# Substitutions in a minibinder against a desulfoferrodoxin domain protein

A phenylalanine in a loop, with an isoleucine beside it, marked the binding site on the target, a desulfoferrodoxin ferrous iron-binding domain-containing protein from Candidatus Falkowbacteria. The site also took in a strand bearing charged side chains and a loop with adjacent isoleucines.

Target sequence: MEPQKMKDIFNPNDLEKKHTPVIERLGGDKVLVRVGIIPHVMEEAHYIESIELYCNKALIEKKGLKSGMPAEAEFTVVELKEEDVLMARETCNLHGYWESI

Starting binder, 85 residues: GVIEKEPVKPLRVWFFDPRNQRFIEVAMPARRVRERDKNGRVRVRVEVSKKYLEFLLAQRSPENREQILRRLRERMREAEEEENQ

Structure prediction before any mutation:
Amino acid sequence: MEPQKMKDIFNPNDLEKKHTPVIERLGGDKVLVRVGIIPHVMEEAHYIESIELYCNKALIEKKGLKSGMPAEAEFTVVELKEEDVLMARETCNLHGYWESI
Amino acid sequence: GVIEKEPVKPLRVWFFDPRNQRFIEVAMPARRVRERDKNGRVRVRVEVSKKYLEFLLAQRSPENREQILRRLRERMREAEEEENQ
Repeated sequence: MEPQKMKDIFNPNDLEKKHTPVIERLGGDKVLVRVGIIPHVMEEAHYIESIELYCNKALIEKKGLKSGMPAEAEFTVVELKEEDVLMARETCNLHGYWESI
Repeated sequence: GVIEKEPVKPLRVWFFDPRNQRFIEVAMPARRVRERDKNGRVRVRVEVSKKYLEFLLAQRSPENREQILRRLRERMREAEEEENQ
């Protein structure tokens, strides 16, 4: 299944702002992924089901989320290097599969 | 006027997050803009998404915002130098 991506980073629509994951490197081997650029709701009928982190195109981990949790997940990437390329994906129960910029 | 807009490598910006008491680094989406001025000269500048930047700066103190903007301007300047060489 091909993930959706923000089409124009200079003029995102509301759906894109709420669903495009944001990656924050916390120092050392820790990475936080938040969904989205604007915080996504986490309600029983509408929430982010999971967040995936990739490093150099390889899946590190997929973490499941439940309604009521913050739309975010923290990951540990063993021996994370400055040059490593990070990418995140998330699945929304209503709006599908999305990939970070 | 504008001749070309093309994505460039995201600008990585370090800043202090006082809520969590740690430095964090984010990749800021950016693009190069090749444009012709009124004198016919071609130059390249690097710009970031204002909307994305506004989100990054949301809920930051004025001092923290200034630090983020200073670091971002330096990264943009470095990227512009690479694009004009």

All structures here were computed, so every effect on binding should be read as a prediction rather than a measurement.

At the start, binder R31, E47 and S49 lay against target F10, and S49 hydrogen-bonded to the backbone of target I9. The binder's third strand ran beside target E24 to L26, while its first helix met target N11, P12, I37 and I38. A script chose the substitutions, applying each step to the current lead, the best design so far.

## Step 1: I24M and F55Y

Together, I24M and F55Y were predicted to impair binding. In the third strand, methionine kept the isoleucine's contacts with target E24 and L26. In the helix, tyrosine stayed against target I37 and I38 and added a hydrogen bond to target K17. Binder E25 also gained a salt bridge to target R25. These apparent gains left the decline unexplained, and the pair was dropped.

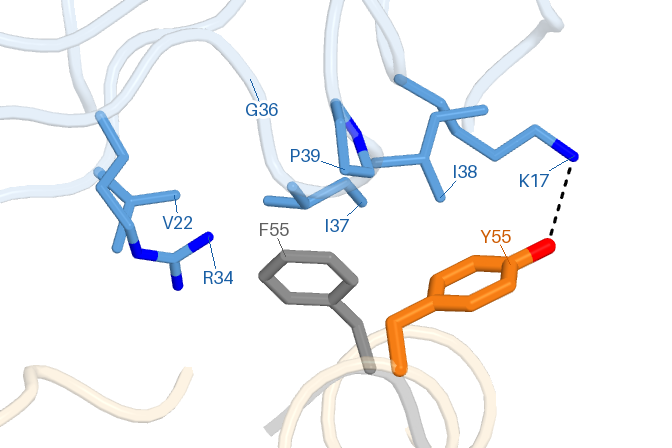
F55Y, with the old side chain in gray, the new in orange, and target residues including K17, I37 and I38 in blue. In every panel, a dashed line is a polar contact in that particular model; a bond that most other predictions lack is treated as absent in the text.

## Step 2: E25H and V48A

E25H with V48A left predicted binding about the same. Histidine preserved the backbone hydrogen bond to target R25, a link that needs no particular side chain. In the fifth strand, alanine grazed target F10 as valine had. The starting design remained the current lead.

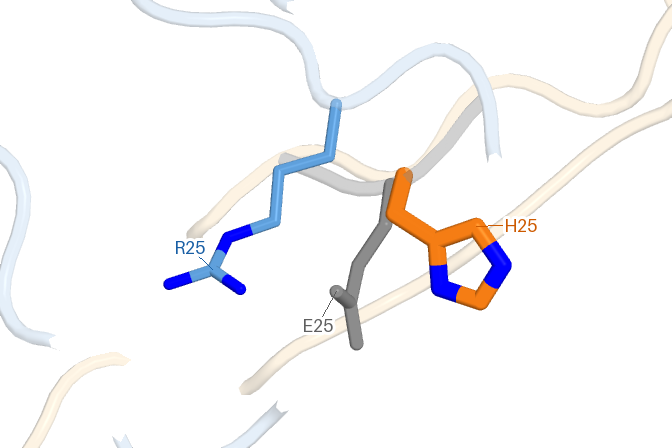
E25H beside target R25.

## Step 3: S49N

S49N was predicted to impair binding severely and was discarded. The serine, in a binder loop, had engaged target F10 and the backbone of target I9. The asparagine variant could not be placed reliably on the target, so its contacts were unknown.

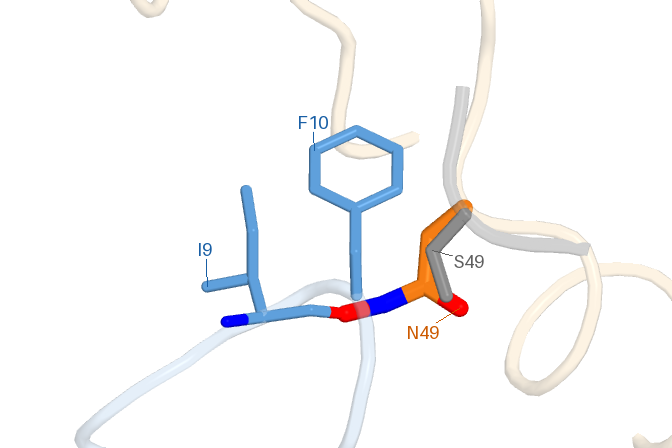
S49N with target I9 and F10.

## Step 4: F23R

Predicted binding improved with F23R, which entered the current lead. Both side chains, in the third strand, only skimmed target R25, L26 and G27, so the contacts offered no explanation. Arginine may have suited a position at the rim of the interface better than an oily ring did.

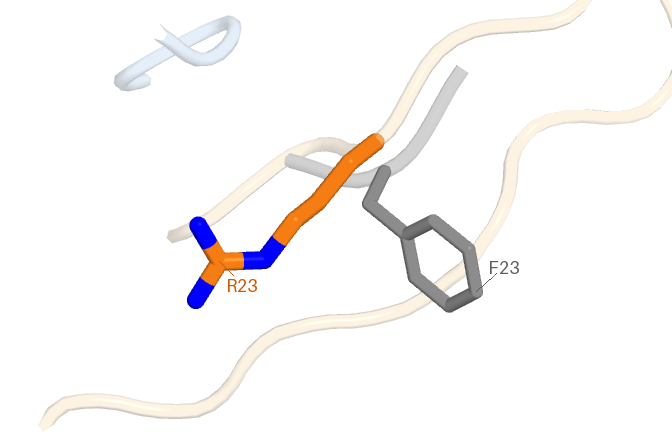
F23R, with no target residue near enough to draw.

## Step 5: V26I and N39R

V26I and N39R were jointly predicted to improve binding, and both were carried forward. In the third strand, valine had rested on target E24, whereas isoleucine only brushed target I23 and E24. Loop position 39 had no lasting contact before or after. The gain had no evident source, and neither substitution could be credited alone.

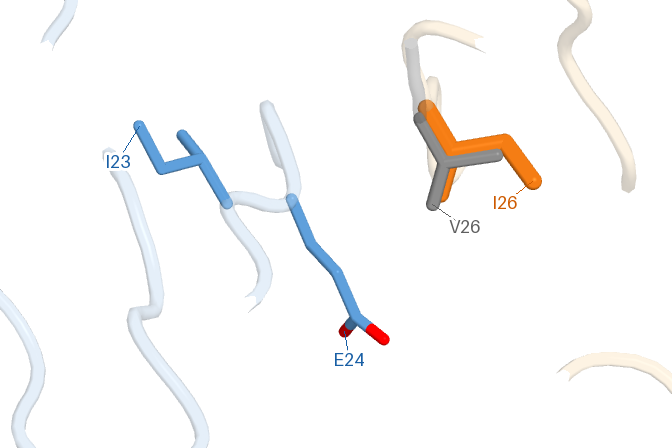
V26I near target I23 and E24.

## Step 6: S49N and Q59L

Combining S49N with Q59L sharply impaired predicted binding, and neither was kept. Asparagine retained the contacts with target I9 and F10, but nearby binder K51 lost its hydrogen bond to target N11. At loop position 59, leucine gave up glutamine's faint contact with target I37 and P39. Step 3 suggested that S49N could account for the damage.

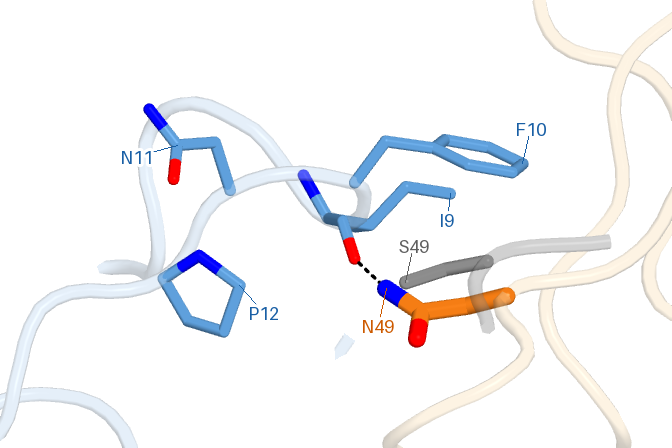
S49N among target I9, F10, N11 and P12.

## Step 7: S49N

Made alone in the current lead, S49N was again predicted to impair binding greatly and was rejected. The hydrogen bond to target I9 survived, but the packing against target F10 did not. Among other shifts, binder K51 lost its bond to target N11, and binder R60 its salt bridge to target E24. The longer side chain may have nudged the binder out of place.

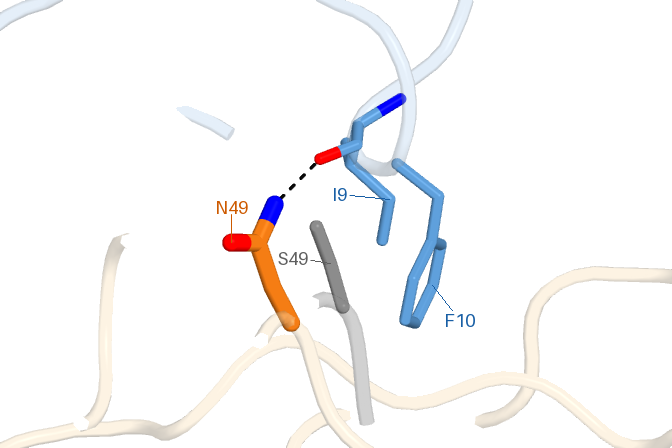
S49N next to target I9 and F10.

## Step 8: E25D

E25D was predicted to impair binding, so glutamate stayed. Aspartate kept the backbone bond to target R25 and remained near the like charge of target E82, but no longer lay against that arginine. Shortening may have placed the acid less favorably. Lost packing alone seemed an incomplete reason, since histidine had been tolerated without it.

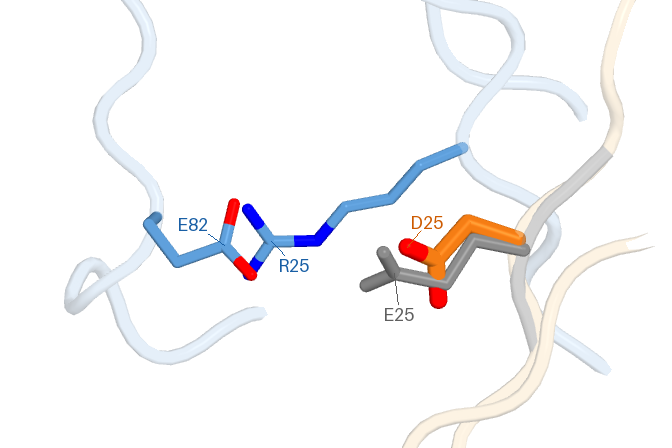
E25D with target R25 and E82.

## Step 9: A30L

With A30L, in the fourth strand, modelled binding was impaired. Alanine had made glancing contact with target I9, while leucine found no consistent partner. The added bulk apparently bought no hydrophobic contact, though the cause of the penalty was unclear. Alanine was retained.

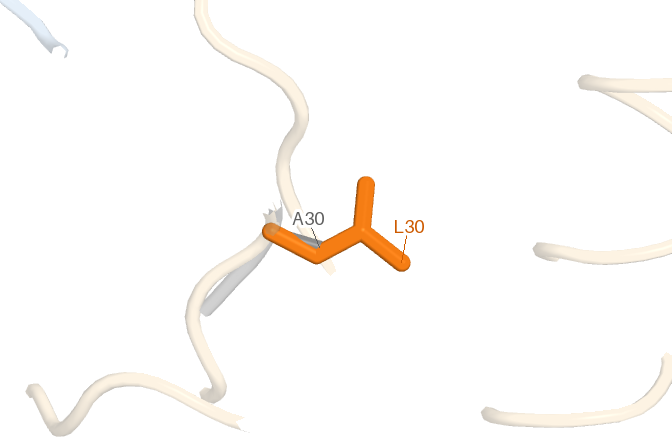
A30L, with no target residue within drawing range.

## Step 10: F55G and L56F

The helix substitutions F55G and L56F were predicted to improve binding and joined the current lead. Binder F55 had pressed against target K17, I37 and I38, whereas glycine only just reached the isoleucines. Binder L56 had rested on target V22, and its replacement lightly met target V22, E24 and I37.

Elsewhere, binder V8 settled against target I9, and binder I26 against target E24. Moving the ring along the helix may have let the whole binder sit better, but the two substitutions were never separated.

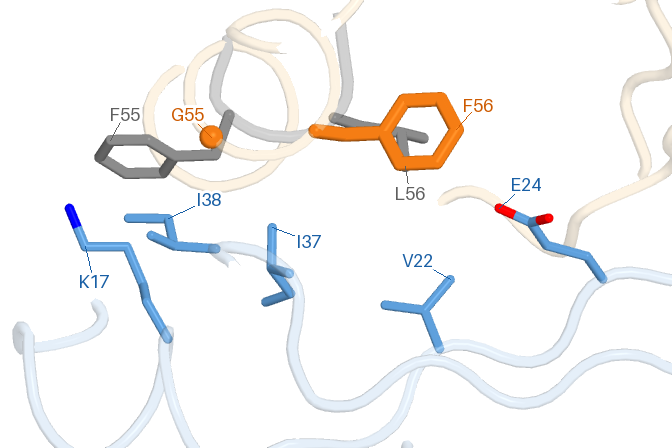
F55G and L56F with target K17, V22, E24, I37 and I38.

## Step 11: R23V and R60Y

Predicted binding was essentially unchanged by R23V and R60Y, which were not adopted. Position 23 stayed peripheral, with valine grazing target L26. In a loop, tyrosine lost arginine's salt bridge to target E24 but also its proximity to the positive target R34. Binder D17 acquired the reverse arrangement, pairing with target R34 while close to target E24, so attraction and repulsion may have roughly balanced in both designs.

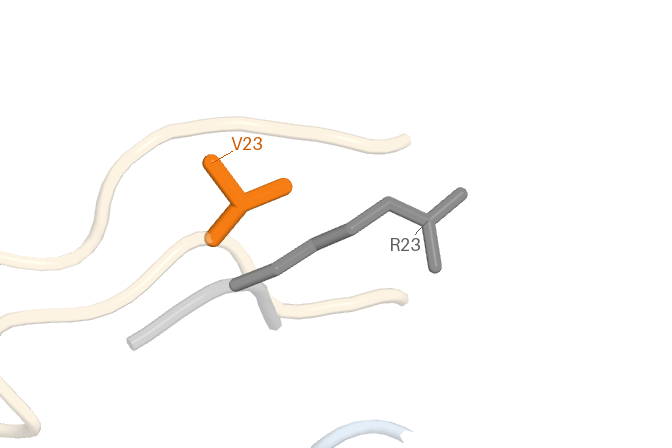
R23V, with no target residue close enough to appear.

## Step 12: Y52Q and Q59R

Y52Q plus Q59R was predicted to impair binding, and the current lead stood. The helix tyrosine had spanned target M6, I37 and I101. Of these, glutamine kept only I37, adding a hydrogen bond to the backbone of target I9. Arginine at binder position 59 stayed on target P39 and bonded to the backbone of target G36 and I37, but approached the like-charged target R34. Lost hydrophobic cover, repulsion or both may have outweighed the new bonds.

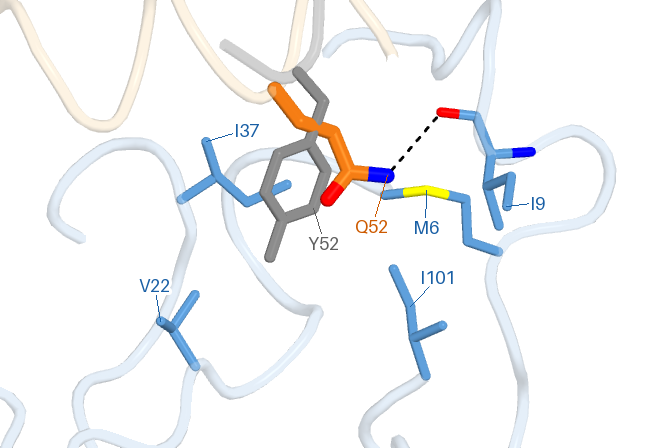
Y52Q amid target M6, I9, V22, I37 and I101.

## Step 13: S49N

On the updated lead, S49N once more impaired predicted binding severely and was set aside. Asparagine kept the hydrogen bond to target I9 and the contact with target F10, but lost serine's close packing with I9. Binder V8 and E47 also came away from target I9 and F10, respectively. The fit around this loop seemed too tight for the larger amide.

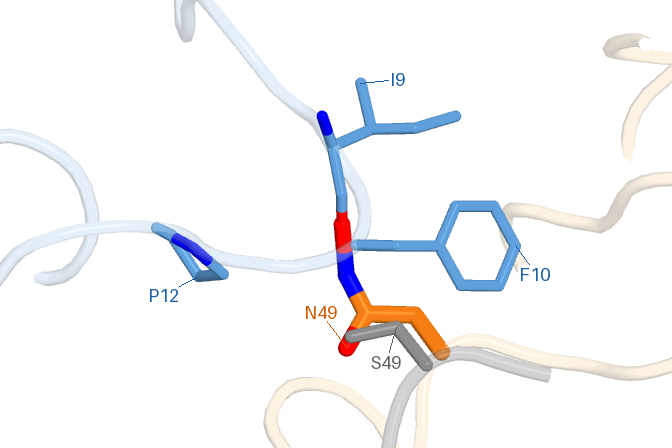
S49N beside target I9, F10 and P12.

## Step 14: Q59L

Q59L alone made little difference to predicted binding and was not retained. Leucine sat against target P39 as glutamine had, and binder I24 regained contact with target L26. This tolerance further implicated S49N in step 6, although the lead had changed since then.

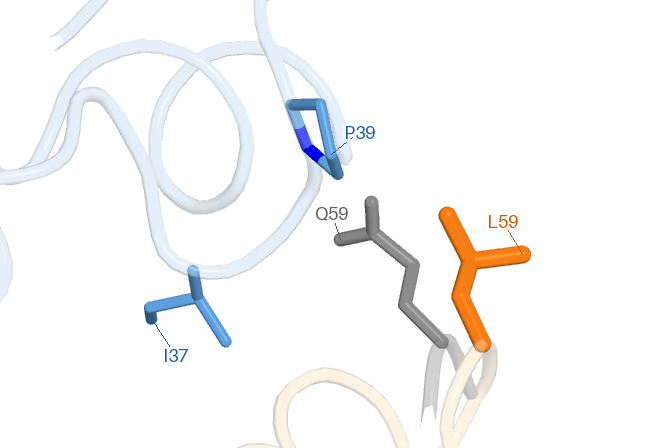
Q59L near target I37 and P39.

## Step 15: R12F

R12F, in the second strand, was predicted to impair binding. Arginine had hydrogen-bonded to the backbone of target E82, whereas phenylalanine held no persistent contact. That bond was plausibly worth more than any repulsion from nearby target R25. The arginine stayed.

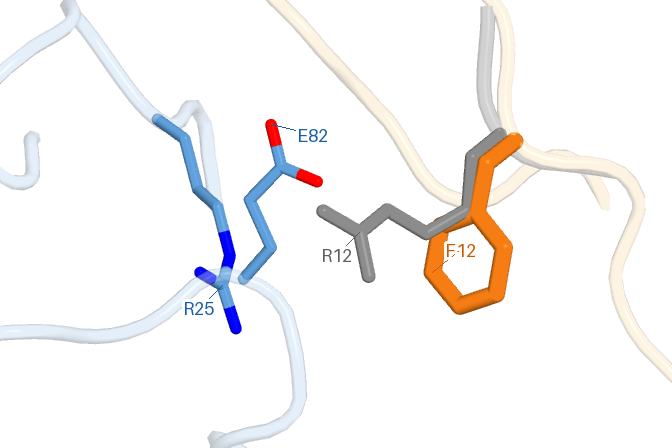
R12F with target R25 and E82.

## Step 16: I24V

After I24V, predicted binding was about level, and the current lead was kept. The smaller side chain still rested on target E24, suggesting that either branched residue suited this strand position.

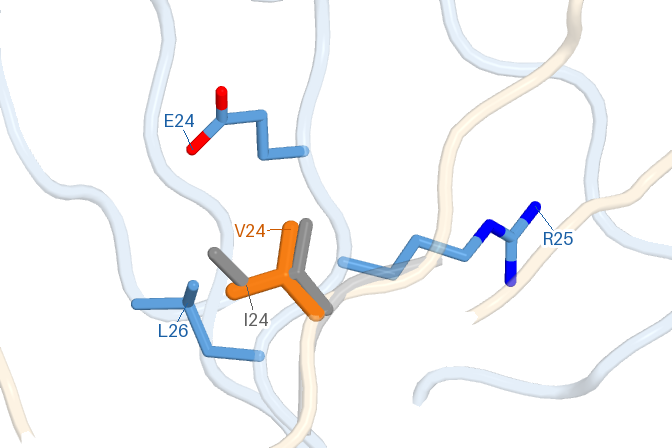
I24V alongside target E24, R25 and L26.

## The resulting design

The best design carried F23R, V26I, N39R, F55G and L56F. It was predicted to bind far better than the starting design, with a confidently modelled interface.

Final sequence: GVIEKEPVKPLRVWFFDPRNQRRIEIAMPARRVRERDKRGRVRVRVEVSKKYLEGFLAQRSPENREQILRRLRERMREAEEEENQ

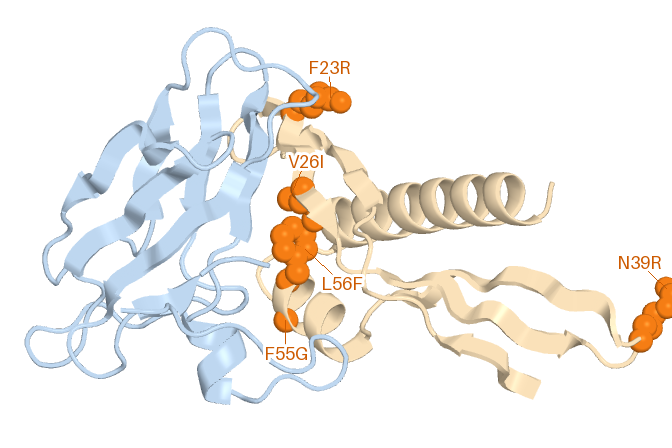
The final complex, with the target in pale blue, the binder in pale orange, and side chains that differ from the start as orange spheres.

## What the predictions favored

Around target I9 and F10, the predictions favored a small hydrogen-bonding serine at binder position 49, supported by binder V8, P29, R31 and E47, with binder K51 reaching target N11. Along the target strand, they favored a backbone hydrogen bond from binder position 25, flanked by branched hydrophobic residues at 24 and 26. Arginine at binder position 12 supplied a hydrogen bond to the backbone of target E82.

In the binder's helix, the preferred design had aromatic Y52 over target M6, I37 and I101, and glycine at 55 with phenylalanine at 56, though this evidence came only from paired substitutions. At the rim, binder position 23 did better with arginine than phenylalanine, and position 59 accepted glutamine or leucine.

The clearest substitution to avoid was S49N. The predictions also disfavored E25D, A30L, R12F, I24M with F55Y, and Y52Q with Q59R. Both pairs added hydrogen bonds yet weakened predicted binding, which suggested that preserving the overall fit mattered more here than adding polar contacts.